# Fitting a nanobody to the strands of a DUF2914 protein

This site on a bacterial DUF2914 domain-containing protein posed a mixed chemical problem: its strands exposed backbone groups for hydrogen bonding beside hydrophobic side chains and basic residues. All structures and outcomes here were computed, not measured, and real binding may differ.

Target: MCEDIQGQTPQNSTTVFSIERRKAICFTSFDPVPSKTVIYHHWFHRDRPSARIKLTLKPPRWSTYSSFQLRAEDFGPWRVEITDSQGHILQVLRFSITE

Starting nanobody: EVQLVESGGGLVQPGGSLRLSCAASGFTISSYYMSWVRQAPGKGLEWIGRIDKKGSTLYNPSLKSLVTISRDNSKNTLYLQMNSLRAEDTATYYCARVEESDAEVTGVEAYGMDYWGQGTTVTVSS

Structure prediction before any mutation:
């Protein structure tokens, strides 16, 4: 039995920071994905929009990630809002980057 | 048809080492980013890392000292070497092929995992 992912919380979202590569990664996973659809990772730094990433999900299950190449000014609090195609927030992930 | 088949899981003692394999068919492994992901019982998926087309790796920092991702292009096979295993490393381990997704801003990359293996289970127990 497959469910529409619209309005659903992603099953296993996480953020990962690599100091050596200076990258932040937001990983999300959806199972099931009953039909091709779109989600967004909307990155905020210090509560200001920084990037909005469109991610296409394909059946029957899909995991995806976006990565952000960090610059010198990118320390401090971040969040990633994971939204469906209509902008409904499915989940919010928060993290902080220290020097 | 694209297939990914993981193997090499099993029971291992704490402190032990294990190498997992992921045999790919239906595509050339060096033409894609490839990734390892694991799921411990009752827990969510945890990203381990990926290897890019040139063989450069990027790891989850919490796992970096324990794992090494490599591949053998002549065998079309991806590997995950795990060392100093602990009970919390008990999980089902999956390999996945990574496909680029749309990226709408400079400095941001987006990736999807379009094909997954069935997983191989590693149990770390005395």
């Amino acid at each position: 039995m497959c469910e529409d992912i619209q309005g659903q919380t992603p099953q296993n979202s996480t953020t990962v920071f690599s100091i050596e590569r200076r990258k932040a990664i937001c990983f999300t996973s959806f199972d099931p994905v009953p039909s091709k659809t779109v989600i967004y990772h909307h990155w905020f730094h210090r509560d200001r929009p920084s990037a909005r990433i469109k991610l296409t999900l394909k059946p029957p299950r899909w995991s995806t990630y976006s990565s952000f190449q960090l610059r010198a000014e990118d320390f401090g609090p971040w969040r990633v809002e994971i939204t469906d195609s209509q902008g409904h927030i499915l989940q919010v992930l928060r993290f902080s980057i220290t020097e | 048809e694209v297939q990914l088949v993981e193997s090499g899981g099993g029971l291992v003692q704490p402190g032990g080492s294990l190498r997992l394999s992921c045999a790919a068919s239906g595509f050339t492994i060096s033409s894609y980013y490839m990734s390892w992901v694991r799921q411990a019982p009752g827990k969510g998926l945890e990203w381990i890392g990926r290897i890019d087309k040139k063989g450069s790796t990027l790891y989850n920092p919490s796992l970096k000292s324990l794992v090494t991702i490599s591949r053998d292009n002549s065998k079309n096979t991806l590997y995950l070497q795990m060392n100093s295993l602990r009970a919390e490393d008990t999980a089902t381990y999956y390999c996945a092929r990574v496909e680029e997704s749309d990226a709408e801003v400079t400095g941001v990359e987006a990736y999807g995992m379009d094909y997954w293996g069935q997983g191989t289970t590693v149990t770390v127990s005395s």

Numbering is sequential along each chain, rather than by antibody convention. Initially, the binder's CDR3 paired with the target backbone from Ser63 to Gln69, while its framework and CDR2 covered target Val16, Arg21, Ile25 and Phe27. Each candidate mutated the best binder so far, called the parent sequence.

## V98G+D114N

With V98G+D114N, predicted binding went down, and the parent sequence stayed. Binder Val98 had rested on target Tyr65, and binder Asp114 on target Trp62. No reliable pose emerged. Glycine may have removed packing and loosened CDR3, though its effect was inseparable from the lost charge.

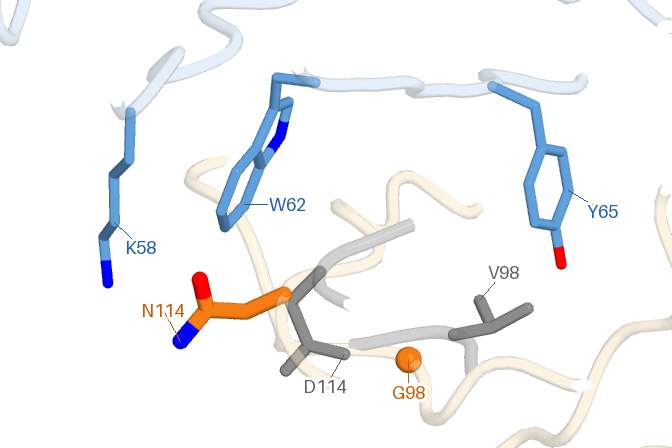
V98G+D114N near target Lys58, Trp62 and Tyr65, with old side chains gray, new ones orange and target residues blue. Throughout, dashed lines are the polar contacts of just the one model drawn; only those that persist from model to model count as bonds in the text.

## S56F+G107N

Our model estimated that S56F+G107N diminished binding, so neither was kept. Phenylalanine lacked the hydroxyl with which binder Ser56 could bond to target Arg21. Asparagine may have strained the backbone pairing of binder Gly107 with target Gln69, but the new pose was too uncertain to tell.

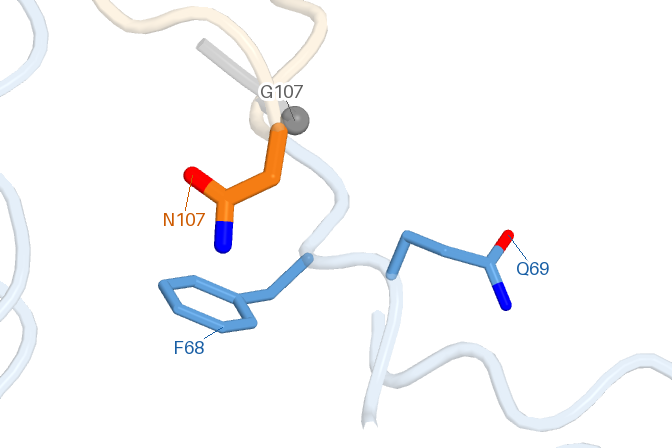
G107N beside target Phe68 and Gln69.

## V105Y+G112K

Against the target, V105Y+G112K was predicted to perform worse than the parent sequence, which stood. Binder Val105 had touched target Ala51, while binder Gly112 skimmed target Trp62, Ser63 and Thr64. The candidate could not be placed confidently, perhaps because a larger side chain lacked room.

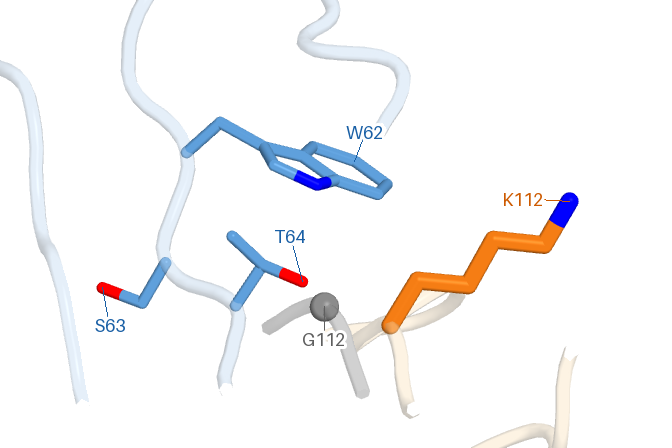
G112K beside target Trp62, Ser63 and Thr64.

## S56Y+L58D

S56Y+L58D amounted to a downgrade in expected binding and was dropped. Binder Ser56 had hydrogen-bonded to target Arg21, and binder Leu58 had lain against target Arg21 and Ile25. No dependable pose resulted. Aspartate could complement arginine, but probably suited the hydrophobic isoleucine poorly.

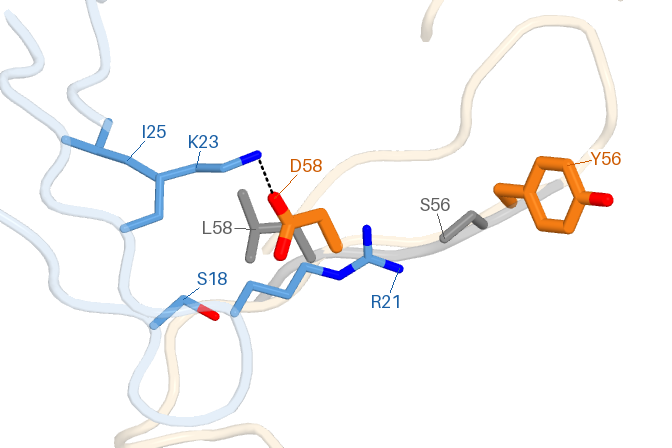
S56Y+L58D near target Arg21, Lys23 and Ile25.

## D102E+Y111D

After D102E+Y111D, computed binding fell, leaving the parent sequence unchanged. Binder Asp102 had been peripheral, whereas binder Tyr111 had packed against target Tyr65 and paired with its backbone. Exchanging that ring for a charge seemed the likelier cost, although the new arrangement was unresolved.

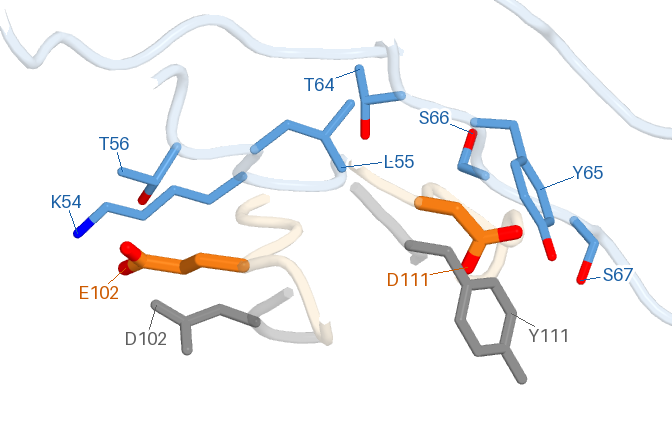
D102E+Y111D laid onto the parent sequence's pose, near target Lys54, Thr64 and Tyr65.

## V108M+G112L

The model estimated that V108M+G112L weakened binding, and the pair was discarded. Binder Val108 had nestled against target Ile53 and Phe68. No trustworthy pose showed where methionine went, but leucine replacing binder Gly112 may have crowded the neighbouring target strand.

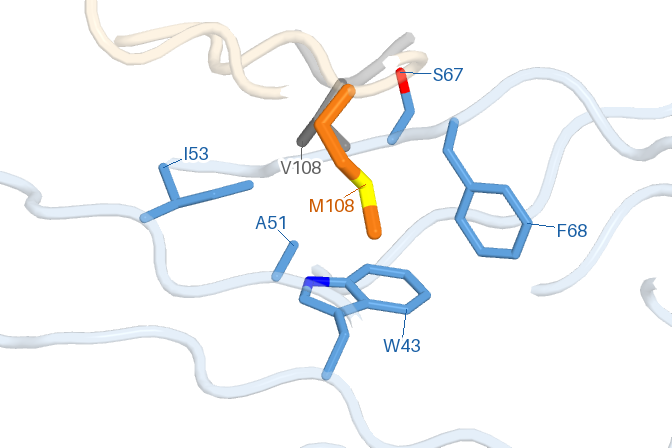
V108M near target Ala51, Ile53 and Phe68.

## S101Y+V108N

In the prediction, S101Y+V108N performed far better than the parent sequence and replaced it. Binder Ser101 had only grazed target Leu55 and Thr64. Tyrosine there packed against target Leu55 and hydrogen-bonded to target Trp62 and the Thr56 backbone, its ring and hydroxyl apparently suiting this partly hydrophobic, partly polar patch.

Binder Asn108 retained contact with target Ile53 but not Phe68, and binder Glu109 gained a hydrogen bond to target Ser67. Tyrosine offered the more obvious explanation, but neither mutation was tested alone.

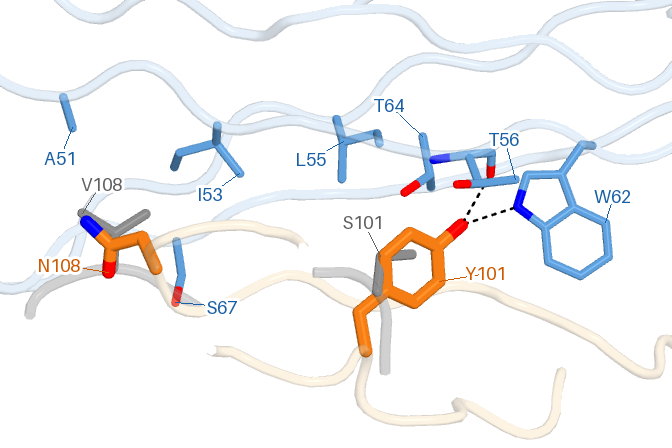
S101Y+V108N among target Ile53, Leu55, Thr56 and Trp62.

## K54R+A110G

K54R+A110G was an upgrade to modelled binding, and both were carried forward. Binder position 54 made no lasting contact with either side chain, and binder Gly110, like alanine, merely brushed target Ile53, Leu55, Tyr65 and Ser66. Binder Glu109 lost its salt bridge to target Lys23 and its added bond to target Ser67. The contacts did not explain the gain.

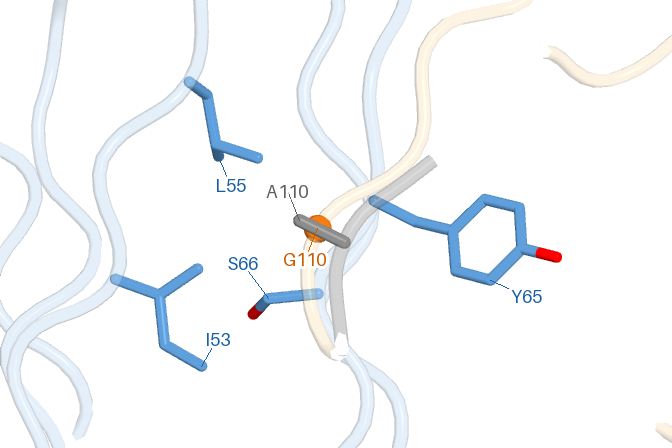
A110G near target Ile53, Leu55, Tyr65 and Ser66.

## Y101I+G112W

With Y101I+G112W, predicted binding dropped sharply, and the parent sequence remained. Isoleucine could not reproduce the hydrogen bonds from binder Tyr101 to target Thr56 and Trp62. Tryptophan added bulk where binder Gly112 had lain beside target Ser63. Either could have explained the lack of a convincing pose.

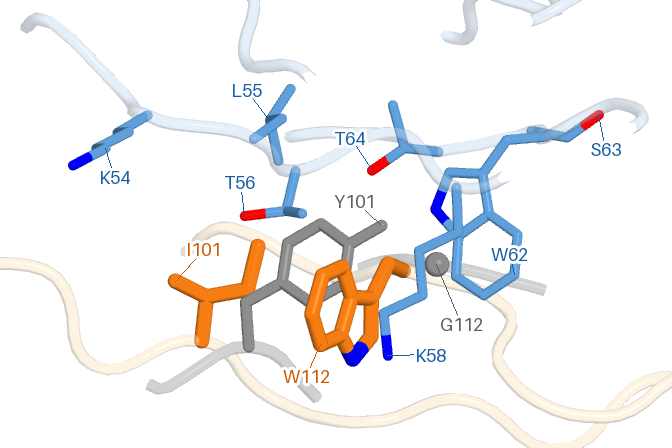
Y101I+G112W near target Leu55, Thr56, Trp62 and Ser63.

## Y59R+V105D

Our model estimated that Y59R+V105D boosted binding, making this candidate the parent sequence. Binder Tyr59 had lightly touched target Val16, Phe17 and Ser18, while arginine grazed only Val16. Binder position 105 had no stable contact just before or after, and binder Lys64 lost its salt bridge to target Glu20. These changes left the improvement unexplained.

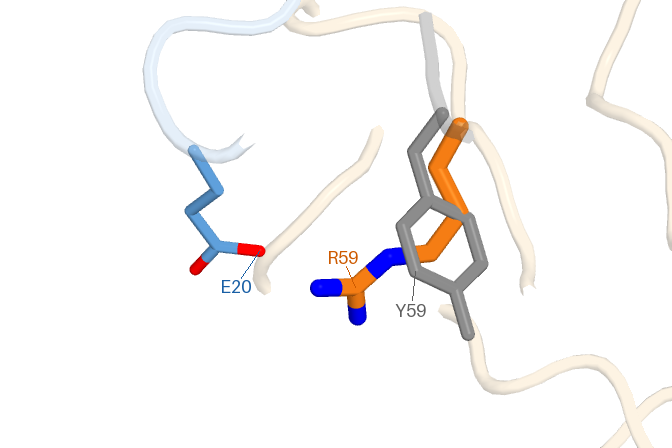
Y59R with target Glu20.

## L58N+E109Y

Against the target, L58N+E109Y was computed to perform far worse than the parent sequence and was set aside. Binder Leu58 had packed against target Arg21, Lys23 and Ile25. Asparagine kept only the Ile25 packing and bonded to the target backbone at Glu20 and Lys23. Tyrosine lost binder Glu109's backbone pairing with target Ser67, and framework contacts with target Asn12, Val16 and Phe27 were lost too, suggesting a shifted interface.

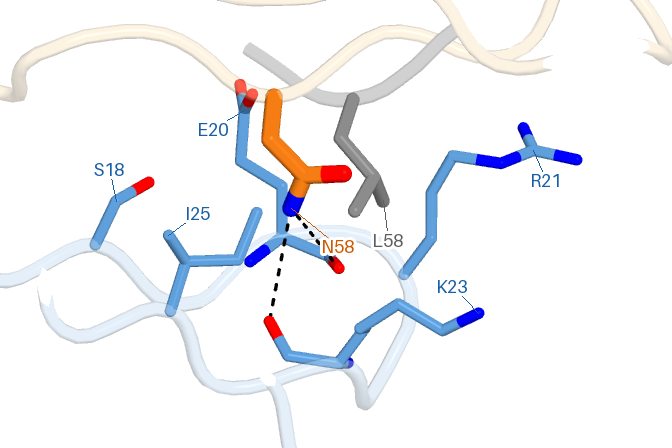
L58N among target Glu20, Arg21, Lys23 and Ile25.

## L58N+G107D

L58N+G107D represented a large downgrade to predicted binding and was not retained. Binder Asn58 again exchanged some of leucine's packing for a bond to the target Glu20 backbone. Binder Asp107 lost glycine's light contact with target Ser67 through Gln69. Binder Leu45 and Pro61 again released target Asn12 and Val16, respectively, hinting that the shared mutation disturbed the framework's seating.

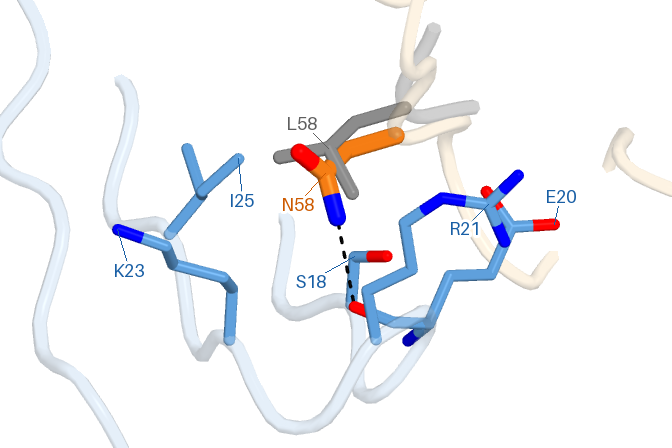
L58N near target Ser18, Glu20 and Ile25.

## L58Q+V98I

Following L58Q+V98I, expected binding fell steeply, so the parent sequence stood. Binder Ile98 met target Tyr65 as valine had. Binder Gln58 hydrogen-bonded to target Ser18 and the Lys23 backbone but gave up leucine's packing on target Arg21 and Lys23. Framework contacts were again lost, and the added polar bonds apparently did not compensate.

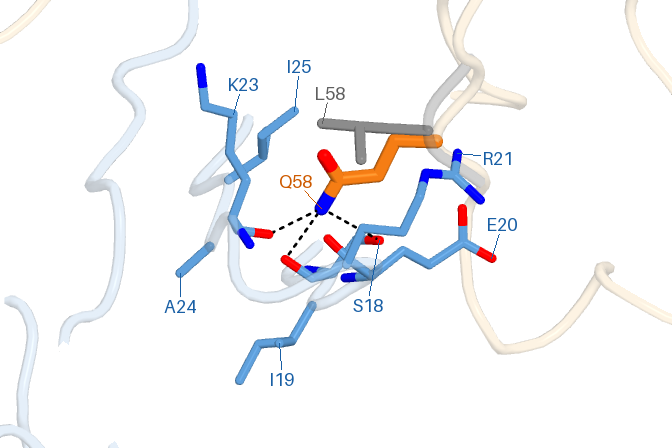
L58Q among target Ser18, Glu20, Lys23 and Ile25.

## Y111F+G112L

The model estimated that Y111F+G112L greatly diminished binding, and neither was adopted. Phenylalanine preserved the ring that binder Tyr111 had laid against target Tyr65, yet no credible pose formed. Crowding from the replacement of binder Gly112 fitted the earlier candidates, although the missing hydroxyl could also have mattered.

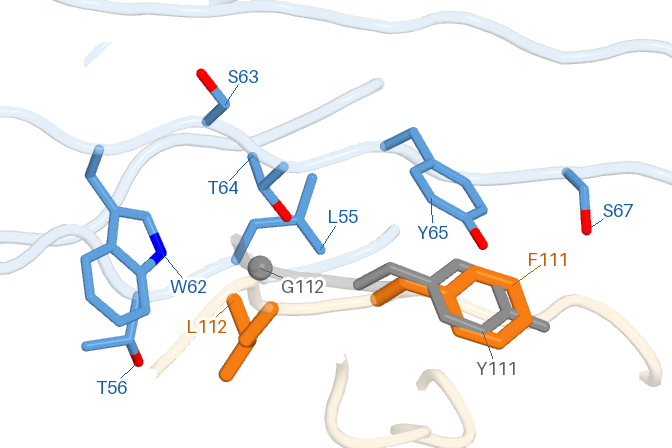
Y111F+G112L beside target Trp62, Ser63, Thr64 and Tyr65.

## R50W+N108L

R50W+N108L was predicted to perform much worse than the parent sequence, which was kept. Replacing binder Arg50 removed a positive charge near target Lys23 and added packing on target Ile25 and Tyr65. Binder Leu108 extended asparagine's contacts with target Ala51 and Phe68 to Trp43, Arg52 and Ile53. However, binder Leu45, Ser56 and Val98 lost contacts with target Phe27, Arg21 and Tyr65, respectively, so the new packing may have displaced more useful interactions.

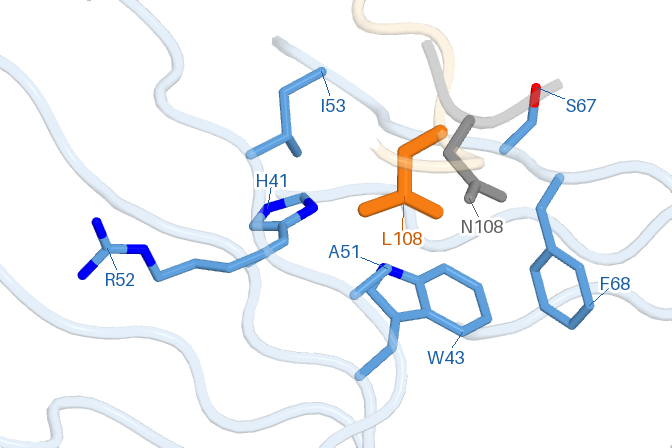
N108L among target Trp43, Ala51, Ile53 and Phe68.

## L58F+G110E

L58F+G110E came out as a major downgrade to computed binding and was rejected. Its pose was unreliable. Phenylalanine may have been too bulky for binder Leu58's place against target Arg21, Lys23 and Ile25, or glutamate at binder position 110 may have pushed charge toward target Ile53 and Leu55.

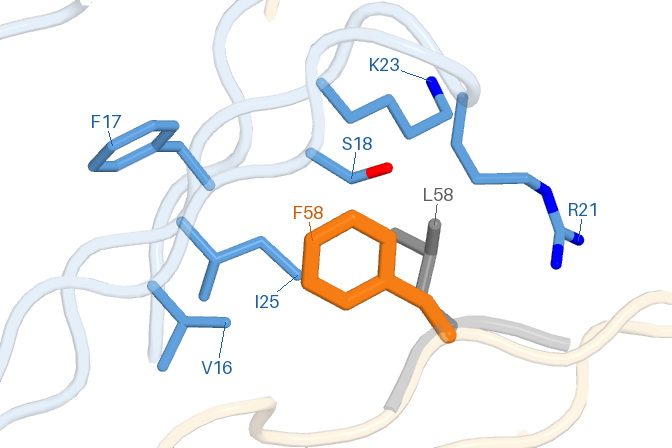
L58F near target Arg21, Lys23 and Ile25.

## S101Y+V108N+K54R+A110G+Y59R+V105D

The best design carried these six mutations. It had a confidently modelled interface and was predicted to bind far better than the starting nanobody.

Final sequence: EVQLVESGGGLVQPGGSLRLSCAASGFTISSYYMSWVRQAPGKGLEWIGRIDKRGSTLRNPSLKSLVTISRDNSKNTLYLQMNSLRAEDTATYYCARVEEYDAEDTGNEGYGMDYWGQGTTVTVSS

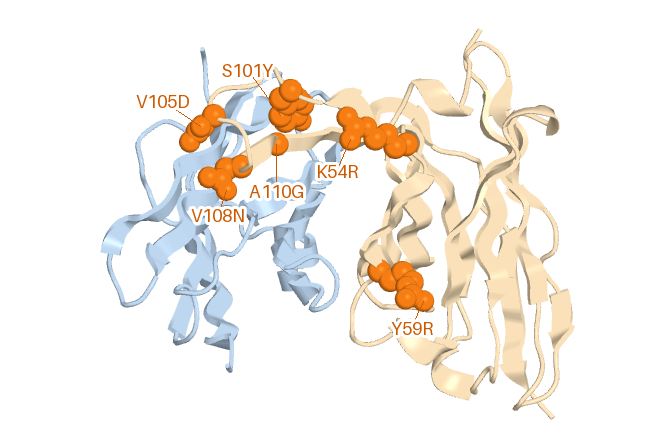
The whole final complex, with the target pale blue, the binder pale orange and mutated side chains as orange spheres.

The predictions favored a CDR3 that paired its backbone at Glu109, Tyr111 and Met113 with target Ser67, Tyr65 and Ser63. Hydrophobic or aromatic side chains at binder positions 98, 111 and 113 covered target Tyr65, and acidic binder Glu99 met target Lys58. At binder position 101, the favored designs had tyrosine, able both to pack and to hydrogen-bond. Binder Leu45, Trp47, Leu58 and Pro61 supplied nonpolar cover around target Val16, Ile25 and Phe27, while binder Ser56 bonded to target Arg21.

The predictions also favored keeping leucine at binder position 58 over polar, acidic or aromatic replacements, and glycine at 112 over bulky ones. Because all mutations came in pairs, these preferences remained inferences. Extra hydrogen bonds or packing were disfavored when they came with losses in the framework's existing contacts.